User: The target is an acid protease from a Flavobacteriaceae bacterium, and the binder is a nanobody. Residues are numbered sequentially along each chain.
Target sequence: MKFVKKNLSKTNNTFLKDLLNKQQFVKVKLYKIKTQHLICFGSINNVKATFLIDTGASNSCISLENIDVYDLKTEGEKFEASGASDKKMEAILSKECKFKLGRFSMKKQKFVLLDLNHINSLLESQNVKKINGIIGAEFLKATKAIIDYNNLDLFLKI
Starting nanobody sequence: QVQLQESGGGVVGPGGSLRLACAFSGRTFSIHRMAWFRQTPGEERDFVAAISLSGGSTSYGDFVEGRFTITRDNAKNTVNLQMNFLKPEDTADYYCAASIPAGRYIFKRYWGQGTQVTVSS

A model of the two together, with the target as the first chain:
Amino acid sequence: MKFVKKNLSKTNNTFLKDLLNKQQFVKVKLYKIKTQHLICFGSINNVKATFLIDTGASNSCISLENIDVYDLKTEGEKFEASGASDKKMEAILSKECKFKLGRFSMKKQKFVLLDLNHINSLLESQNVKKINGIIGAEFLKATKAIIDYNNLDLFLKI
Amino acid sequence: QVQLQESGGGVVGPGGSLRLACAFSGRTFSIHRMAWFRQTPGEERDFVAAISLSGGSTSYGDFVEGRFTITRDNAKNTVNLQMNFLKPEDTADYYCAASIPAGRYIFKRYWGQGTQVTVSS
Repeated sequence: MKFVKKNLSKTNNTFLKDLLNKQQFVKVKLYKIKTQHLICFGSINNVKATFLIDTGASNSCISLENIDVYDLKTEGEKFEASGASDKKMEAILSKECKFKLGRFSMKKQKFVLLDLNHINSLLESQNVKKINGIIGAEFLKATKAIIDYNNLDLFLKI
Repeated sequence: QVQLQESGGGVVGPGGSLRLACAFSGRTFSIHRMAWFRQTPGEERDFVAAISLSGGSTSYGDFVEGRFTITRDNAKNTVNLQMNFLKPEDTADYYCAASIPAGRYIFKRYWGQGTQVTVSS
């Protein structure tokens, strides 16, 4: 009884990973921080970055104050975006940039550049390190993302 | 056009200290921020620290954990990185960079050639 249950559980986890690998999914490791948010590590234009995974965010974002750190170029005019408060936030769209999450990479990602201080202030109040960006629904949908909360894995299709 | 020259790299033991310097010249009045990055072979660059032109605003990469201090010496046109409590994982090539405004929220970046820091027993 005990051997069968353990073997079955181990086989099921391996089977999902193997199946997704055959379907051209790449696995990205997730980390759960003290606030129960999920983060992952990657890069923007070959500079390391930390991302919060937020399925409730419509668009992927990078902190506006770090445009020069990540060598981001901008396009279009500024626009107003809704933040966590009723107050409007200034935002601008990045040009396409090189983007990686773990082993997943792409050359043509755009980000909404806006102030992330509201999120980073919350994280700092909990002694959690800052994030540099947010991965939102547009990216997750485009990559057919699968979040495995049990194993803390993010699967992204090329 | 801005020219950047790093110096001060070397070999130290764990827990040791080094002071890096970046001398900058050319159109220096246009500089928005000076920054330090580091890179090990086969890895992407990691942001270390930045200081604004006014010398009042600083920011640090998360791995710094209070061990490094960036300062600006206006008289010598240098930016310095004091590195204390060095660990083996701080071993890298350290690069100075300058950001110059090219429009609102648009910057051009200039790089130095780097200076090697090695932390080993």
No binding was measured here: models generated the interfaces, and the effects on binding were predicted by scoring them. The first step is His32Tyr/Arg104Lys, with position 32 in CDR1 and 104 in CDR3. Would this variant be expected to bind better or worse than the reference, meaning the best design so far?

Expert: Worse than the reference, by prediction, so the starting design stays. The binder's His32 only grazes the target's Asp68, and Tyr32 has no lasting contact. Arg104 lies against the target's Lys78 despite their matching charges; Lys104 stays near that like charge but loses the packing. The backbone hydrogen bond from the binder's Phe107 to the target's Lys73 also disappears. Lysine offers less surface for packing than arginine, which may contribute, but the two edits can't be separated.

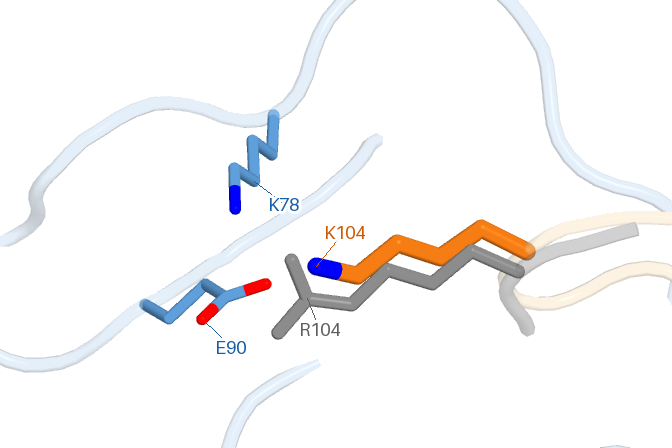
Close-up of Arg104Lys with the target's Lys78 and Glu90; the old side chain is gray, the new one orange and the target blue. Each close-up shows one of several predicted models, with close polar atoms joined by dashes; the text goes by what most predictions agree on, which may be fewer bonds.

User: Take the reference again and make His32Tyr/Pro101Lys, the second edit being in CDR3. Is this a gain-of-affinity change?

Expert: No, it is predicted to reduce affinity, and by a large margin. Before the change, His32 brushes Asp68 and Pro101 has no steady partner on the target. The variant gives no reliable modelled interface, so its contacts can't be read and the size of the drop stays unexplained. The reference is unchanged.

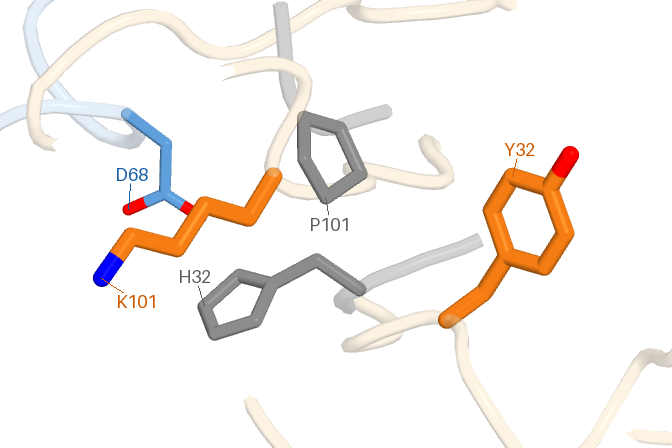
Close-up of His32Tyr and Pro101Lys with the target's Asp68.

User: Now four edits together: Phe29Ser/His32Tyr in CDR1, Ser52Arg in CDR2 and Ala102Lys in CDR3. Does binding to the target go down?

Expert: No, it is predicted to go up instead. The contacts don't say why. Positions 29, 52 and 102 have no steady target contact before or after, and Tyr32 touches Asp68 as lightly as His32 did. Credit belongs to the group, not to any one edit. All four are carried forward, so the reference now has Ser29, Tyr32, Arg52 and Lys102.

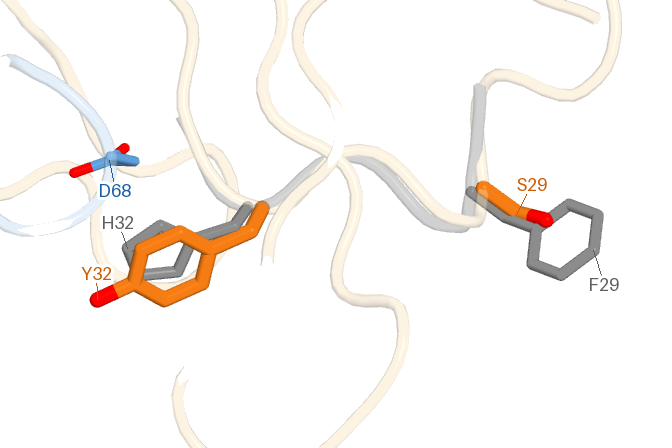
Close-up of His32Tyr and Phe29Ser with the target's Asp68.

User: On that new reference, the step is Phe107Tyr/Arg109Tyr, both in CDR3. Does it compromise binding?

Expert: Yes, binding is predicted to be badly compromised. Tyr107 still packs against the target's Ile67 and Asp68, and gains a backbone hydrogen bond to Lys73. At 109, the arginine side chain had hydrogen-bonded to the backbone of Asp68 and Val69 while packing on Val69. Tyr109 packs on both residues but makes neither hydrogen bond. The binder's Arg33 also loses its hydrogen bond to the backbone of Glu65. A likely factor is the loss of arginine's positive charge beside Asp68, though the edits were made together. The reference stays.

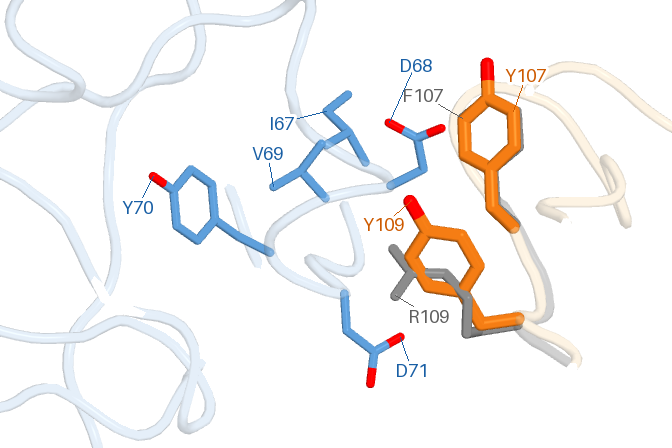
Close-up of Arg109Tyr and Phe107Tyr with the target's Ile67, Asp68, Val69, Tyr70 and Asp71.

User: Would Ile106Leu/Arg109Pro, again in CDR3, be expected to bind better or worse than the reference?

Expert: Far worse than the reference, according to the prediction. Ile106 makes only a glancing contact with the target's Thr74, whereas Arg109 has the hydrogen bonds and packing just described. No trustworthy interface emerges for the variant, so the new contacts are unknown. Proline has neither a charge nor a side chain that can hydrogen-bond, so it probably can't replace Arg109; the share due to Leu106 is unclear. The reference stays.

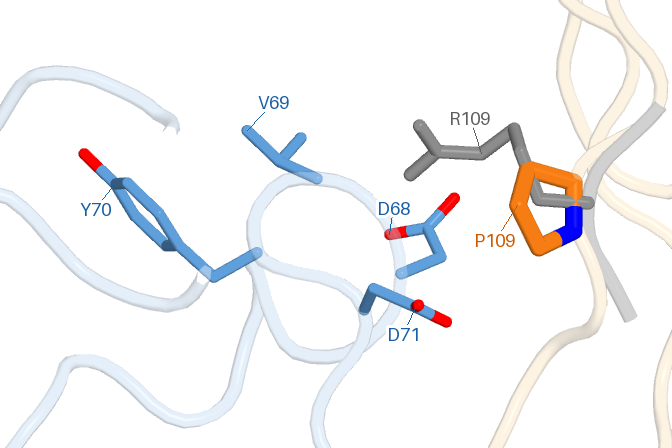
Close-up of Arg109Pro, with the variant laid onto the earlier design's pose, and the target's Asp68, Val69, Tyr70 and Asp71.

User: Position 106 on its own, then: is Ile106Thr a gain-of-affinity substitution?

Expert: Yes, affinity is predicted to improve. Thr106 lightly touches Lys73 as well as Thr74, where Ile106 reached only Thr74. Elsewhere, the binder's Asp62, in the framework, gains a hydrogen bond to the backbone of the target's Lys130, while Arg109 gives up the one to Val69's backbone. A small polar side chain probably suits these polar neighbors better than a greasy one. Thr106 joins the reference.

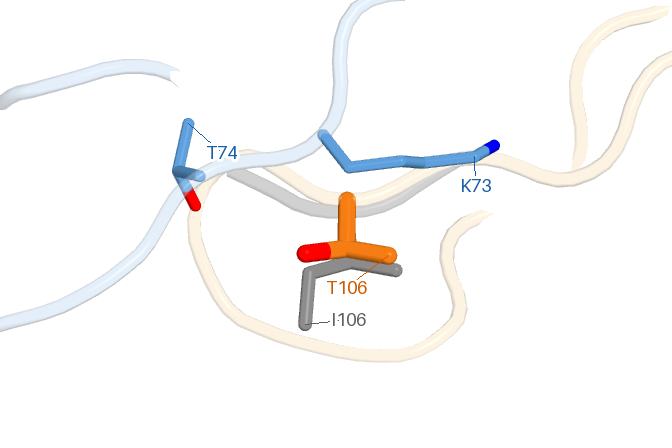
Close-up of Ile106Thr with the target's Lys73 and Thr74.

User: Next is Arg33Ile, a single edit in CDR1. After it, is binding to the target going down?

Expert: Yes, it is predicted to go down sharply. In the reference, Arg33 forms a salt bridge with Asp68 and hydrogen-bonds to the backbone of Glu65. The variant has no dependable modelled interface, but isoleucine is uncharged and can make neither interaction through its side chain. That loss is the probable reason, and no other edit shares the blame. The reference keeps Arg33.

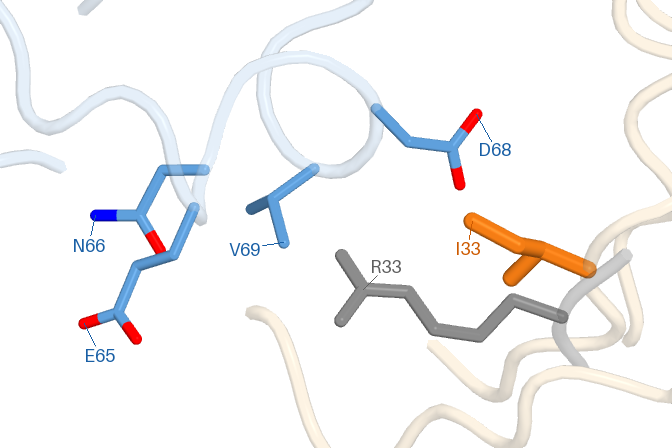
Close-up of Arg33Ile with the target's Glu65, Asn66, Asp68 and Val69.

User: What about Ser29Asp, also in CDR1? Tell me if it compromises binding.

Expert: It doesn't; binding is predicted to stay about the same. Neither Ser29 nor Asp29 has a steady contact with the target, so the added negative charge seems to have little to act on there. The edit is not carried forward.

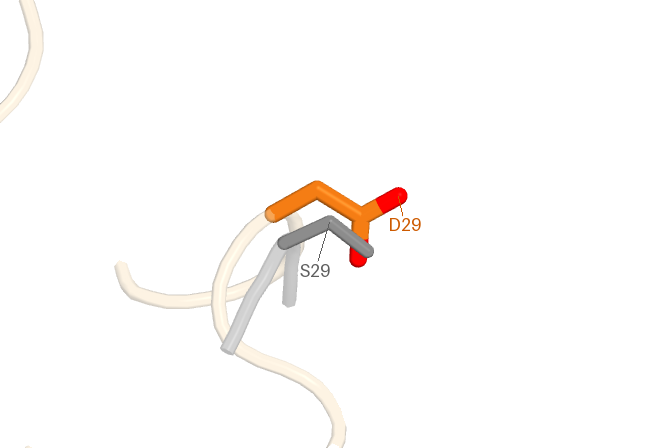
Close-up of Ser29Asp, with no target residue close enough to be drawn.

User: Would Tyr32Phe/Arg33Lys, side by side in CDR1, be expected to bind better or worse than the reference?

Expert: Worse than the reference, in the prediction. Phe32 grazes Asp68 much as Tyr32 did. Lys33 keeps the salt bridge with Asp68 and packs against it, but the hydrogen bond to Glu65's backbone is gone. Positive charge alone may therefore not fully replace arginine, although the change at 32 could also play a part. The reference stays.

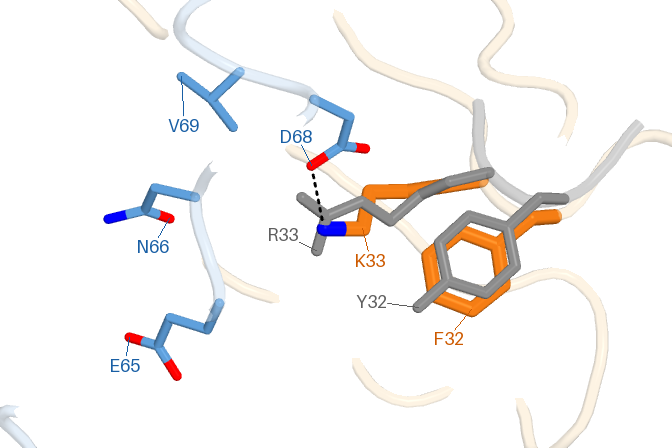
Close-up of Arg33Lys and Tyr32Phe with the target's Glu65, Asn66, Asp68 and Val69.

User: A larger set now: Arg33Leu in CDR1 with Arg104Lys/Thr106Val/Phe107Asp in CDR3. Does the combination gain affinity?

Expert: No, it is predicted to reduce affinity greatly. Besides Arg33's contacts, the reference has Arg104 in a salt bridge with the target's Glu90, Thr106 lightly touching Lys73 and Thr74, and Phe107 packed on Ile67 and Asp68. The modelled interface of the variant is too uncertain to show what replaces them. Asp107 would bring a negative charge toward Asp68, a plausible source of repulsion, but four edits changed at once. None is kept.

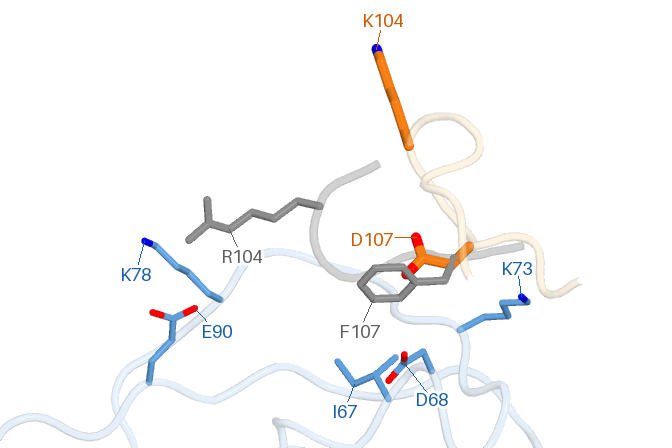
Close-up of Phe107Asp and Arg104Lys, with the variant laid onto the earlier design's pose, and the target's Ile67, Asp68, Lys73, Lys78 and Glu90.

User: Another four: Ser29Phe/Tyr32Asn in CDR1, Gly55Asp in CDR2 and Thr106Glu in CDR3. Is binding going down after these?

Expert: No, it is predicted to stay level. Positions 29 and 55 have no steady target contact either way, and Asn32 loses only the faint touch on Asp68. Glu106 still brushes Lys73 and Thr74. These spots probably tolerate varied chemistry because they contribute little contact, though small opposing effects could be hidden in the total. The reference is unchanged.

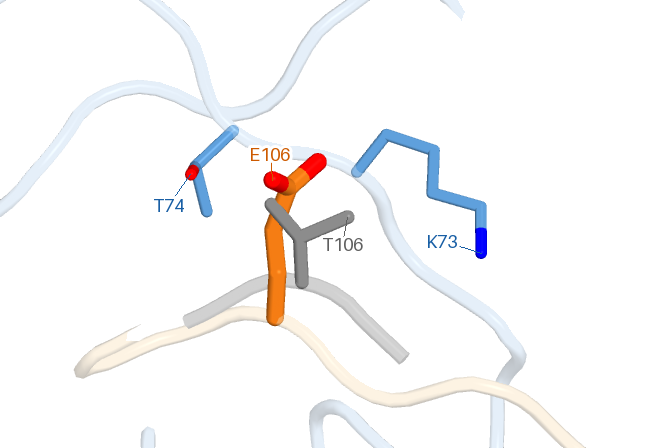
Close-up of Thr106Glu with the target's Lys73 and Thr74.

User: Phe107Met alone, in CDR3: does it compromise binding?

Expert: Yes, binding is predicted to be strongly compromised. Met107 still packs on Asp68 and keeps the backbone hydrogen bond to Lys73, but it loses Phe107's packing on Ile67. Methionine is also greasy, so the aromatic ring itself probably matters here. Phe107 stays in the reference.

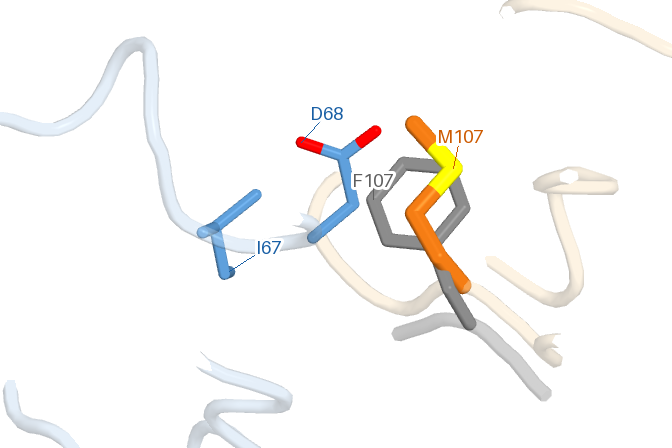
Close-up of Phe107Met with the target's Ile67 and Asp68.

User: Would Pro101Lys/Arg104Lys, both in CDR3, be expected to bind better or worse than the reference?

Expert: Better than the reference, by prediction. Lys101 has no steady contact, just like Pro101. Lys104 keeps the salt bridge with Glu90 and the nearby like charge of Lys78, so the contacts don't explain the gain. Each edit appeared earlier in a pair that fared worse, which suggests that the surrounding sequence matters. Both are carried forward.

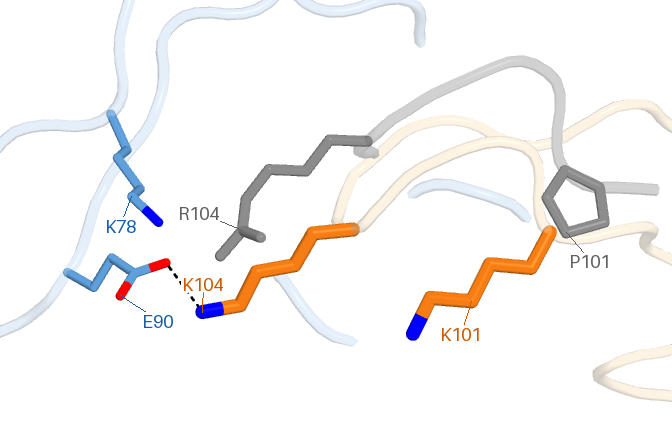
Close-up of Arg104Lys and Pro101Lys with the target's Lys78 and Glu90.

User: From there, Arg33Lys in CDR1 with Ser99Gln/Lys104Arg/Phe107Leu in CDR3. Is this a gain of affinity?

Expert: No, affinity is predicted to fall steeply. Lys33 keeps its salt bridge with Asp68 but not the hydrogen bond to Glu65's backbone. Gln99 still packs on Asp68, now hydrogen-bonding to its backbone. Arg104 loses the salt bridge with Glu90, and Leu107 only skims Asp68, Asp71 and Lys73. The binder's Tyr105 also stops packing on the target's Leu64 and Ile67. Leucine lacks an aromatic ring, a likely weakness at 107, but the blame can't be divided. The reference stays.

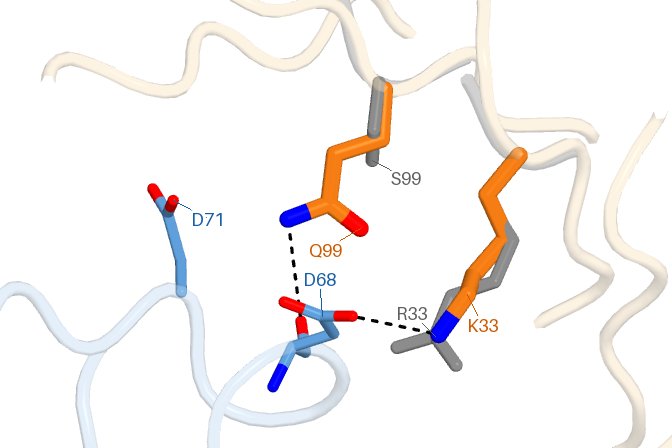
Close-up of Arg33Lys and Ser99Gln, with the old binder laid onto the new pose, and the target's Asp68 and Asp71.

User: Then Tyr32Gln in CDR1 with Ser99Thr/Tyr105Gly/Phe107Tyr in CDR3. Does binding go down?

Expert: Yes, it is predicted to go down a great deal. Tyr105 packs on Leu64, Ile67, Lys78, Glu90 and Ile92 and hydrogen-bonds to Glu90; Gly105 keeps none of this, making only a backbone hydrogen bond to Thr74. Tyr107 packs on Ile67 but no longer on Asp68, Thr99 loses Ser99's hydrogen bond to Asp68, and Gln32 has no steady contact. Glycine has no side chain to fill tyrosine's place, probably a major part of the loss, though not an isolated one. The reference is unchanged.

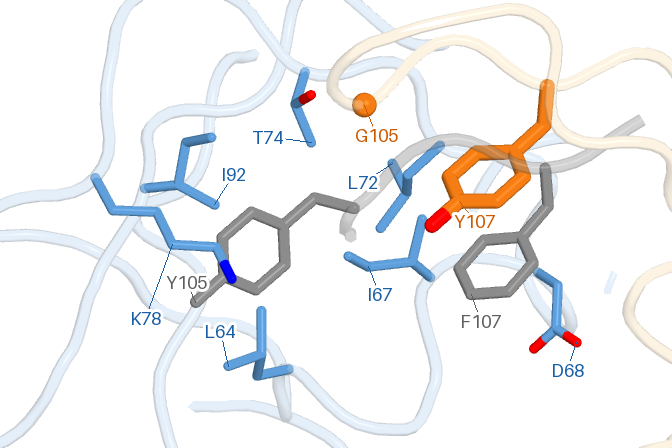
Close-up of Tyr105Gly and Phe107Tyr with the target's Leu64, Ile67, Asp68, Leu72, Thr74, Lys78 and Ile92.

User: And Arg33His/Ser99Tyr, in CDR1 and CDR3? Tell me if it compromises binding.

Expert: Yes, the prediction is that binding is severely compromised. His33 hydrogen-bonds to Asp68 and packs on it, but the salt bridge and the link to Glu65's backbone are gone. Tyr99 packs on Asp68 and hydrogen-bonds to its backbone. Around them, Phe107 loses Ile67, and Arg109 trades its hydrogen bond to Asp68's backbone for contacts with Asp71, including a salt bridge. Tyrosine is much bulkier than serine, which may disturb these neighbors, but the effects of the two edits are entangled. The reference stays.

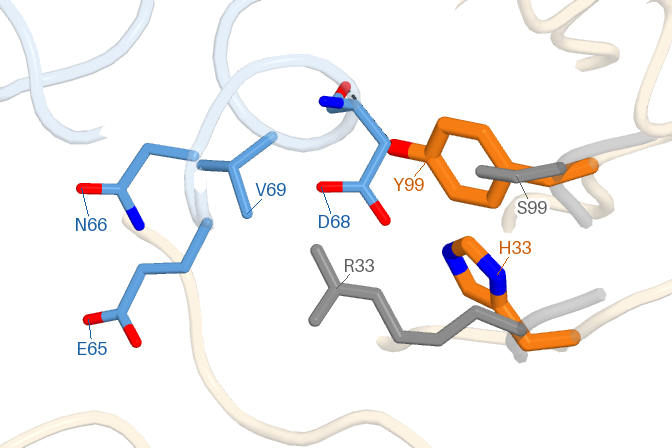
Close-up of Arg33His and Ser99Tyr with the target's Glu65, Asn66, Asp68 and Val69.

User: Which design is the overall best, then?

Expert: It is the reference set by Pro101Lys/Arg104Lys, predicted to bind far better than the start. It combines Phe29Ser, His32Tyr, Ser52Arg, Pro101Lys, Ala102Lys, Arg104Lys and Ile106Thr.
Final nanobody sequence: QVQLQESGGGVVGPGGSLRLACAFSGRTSSIYRMAWFRQTPGEERDFVAAIRLSGGSTSYGDFVEGRFTITRDNAKNTVNLQMNFLKPEDTADYYCAASIKKGKYTFKRYWGQGTQVTVSS

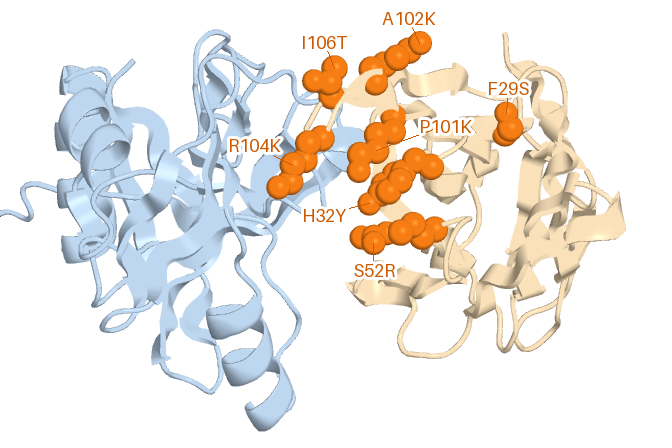
The whole final complex, target pale blue and binder pale orange, with the side chains that differ from the start as orange spheres.

User: What does this target want from a binder?

Expert: The predictions favor arginine at 33, for both Asp68 and the backbone of Glu65. Isoleucine alone was far worse there, and lysine and histidine appeared only in losing combinations. They also favor phenylalanine at 107, against Ile67 and Asp68: methionine alone cost a lot, and even tyrosine came only in poor combinations.

Support is less direct for three other CDR3 positions, whose replacements were never tested alone. A large aromatic such as Tyr105 suits the patch from Leu64 to Ile92, Arg109 suits Asp68, and the small, polar Ser99 fits beside Asp68. At 104, a positive charge can pair with Glu90, but whether lysine or arginine is better depends on the rest of the sequence. At 106, threonine beats isoleucine.

Positions 29, 32, 52, 55, 101 and 102 have little or no direct contact. Some accept varied side chains, yet combinations there can still shift the prediction. In the framework, Glu43, Glu44 and Glu65 pair with target lysines, and Phe37 and Phe47 pack on Val69; these were never varied, so keeping them is the cautious choice.

What to avoid, on these predictions, is an uncharged side chain at 33, a non-aromatic one at 107, and the loss of the side chain at 105.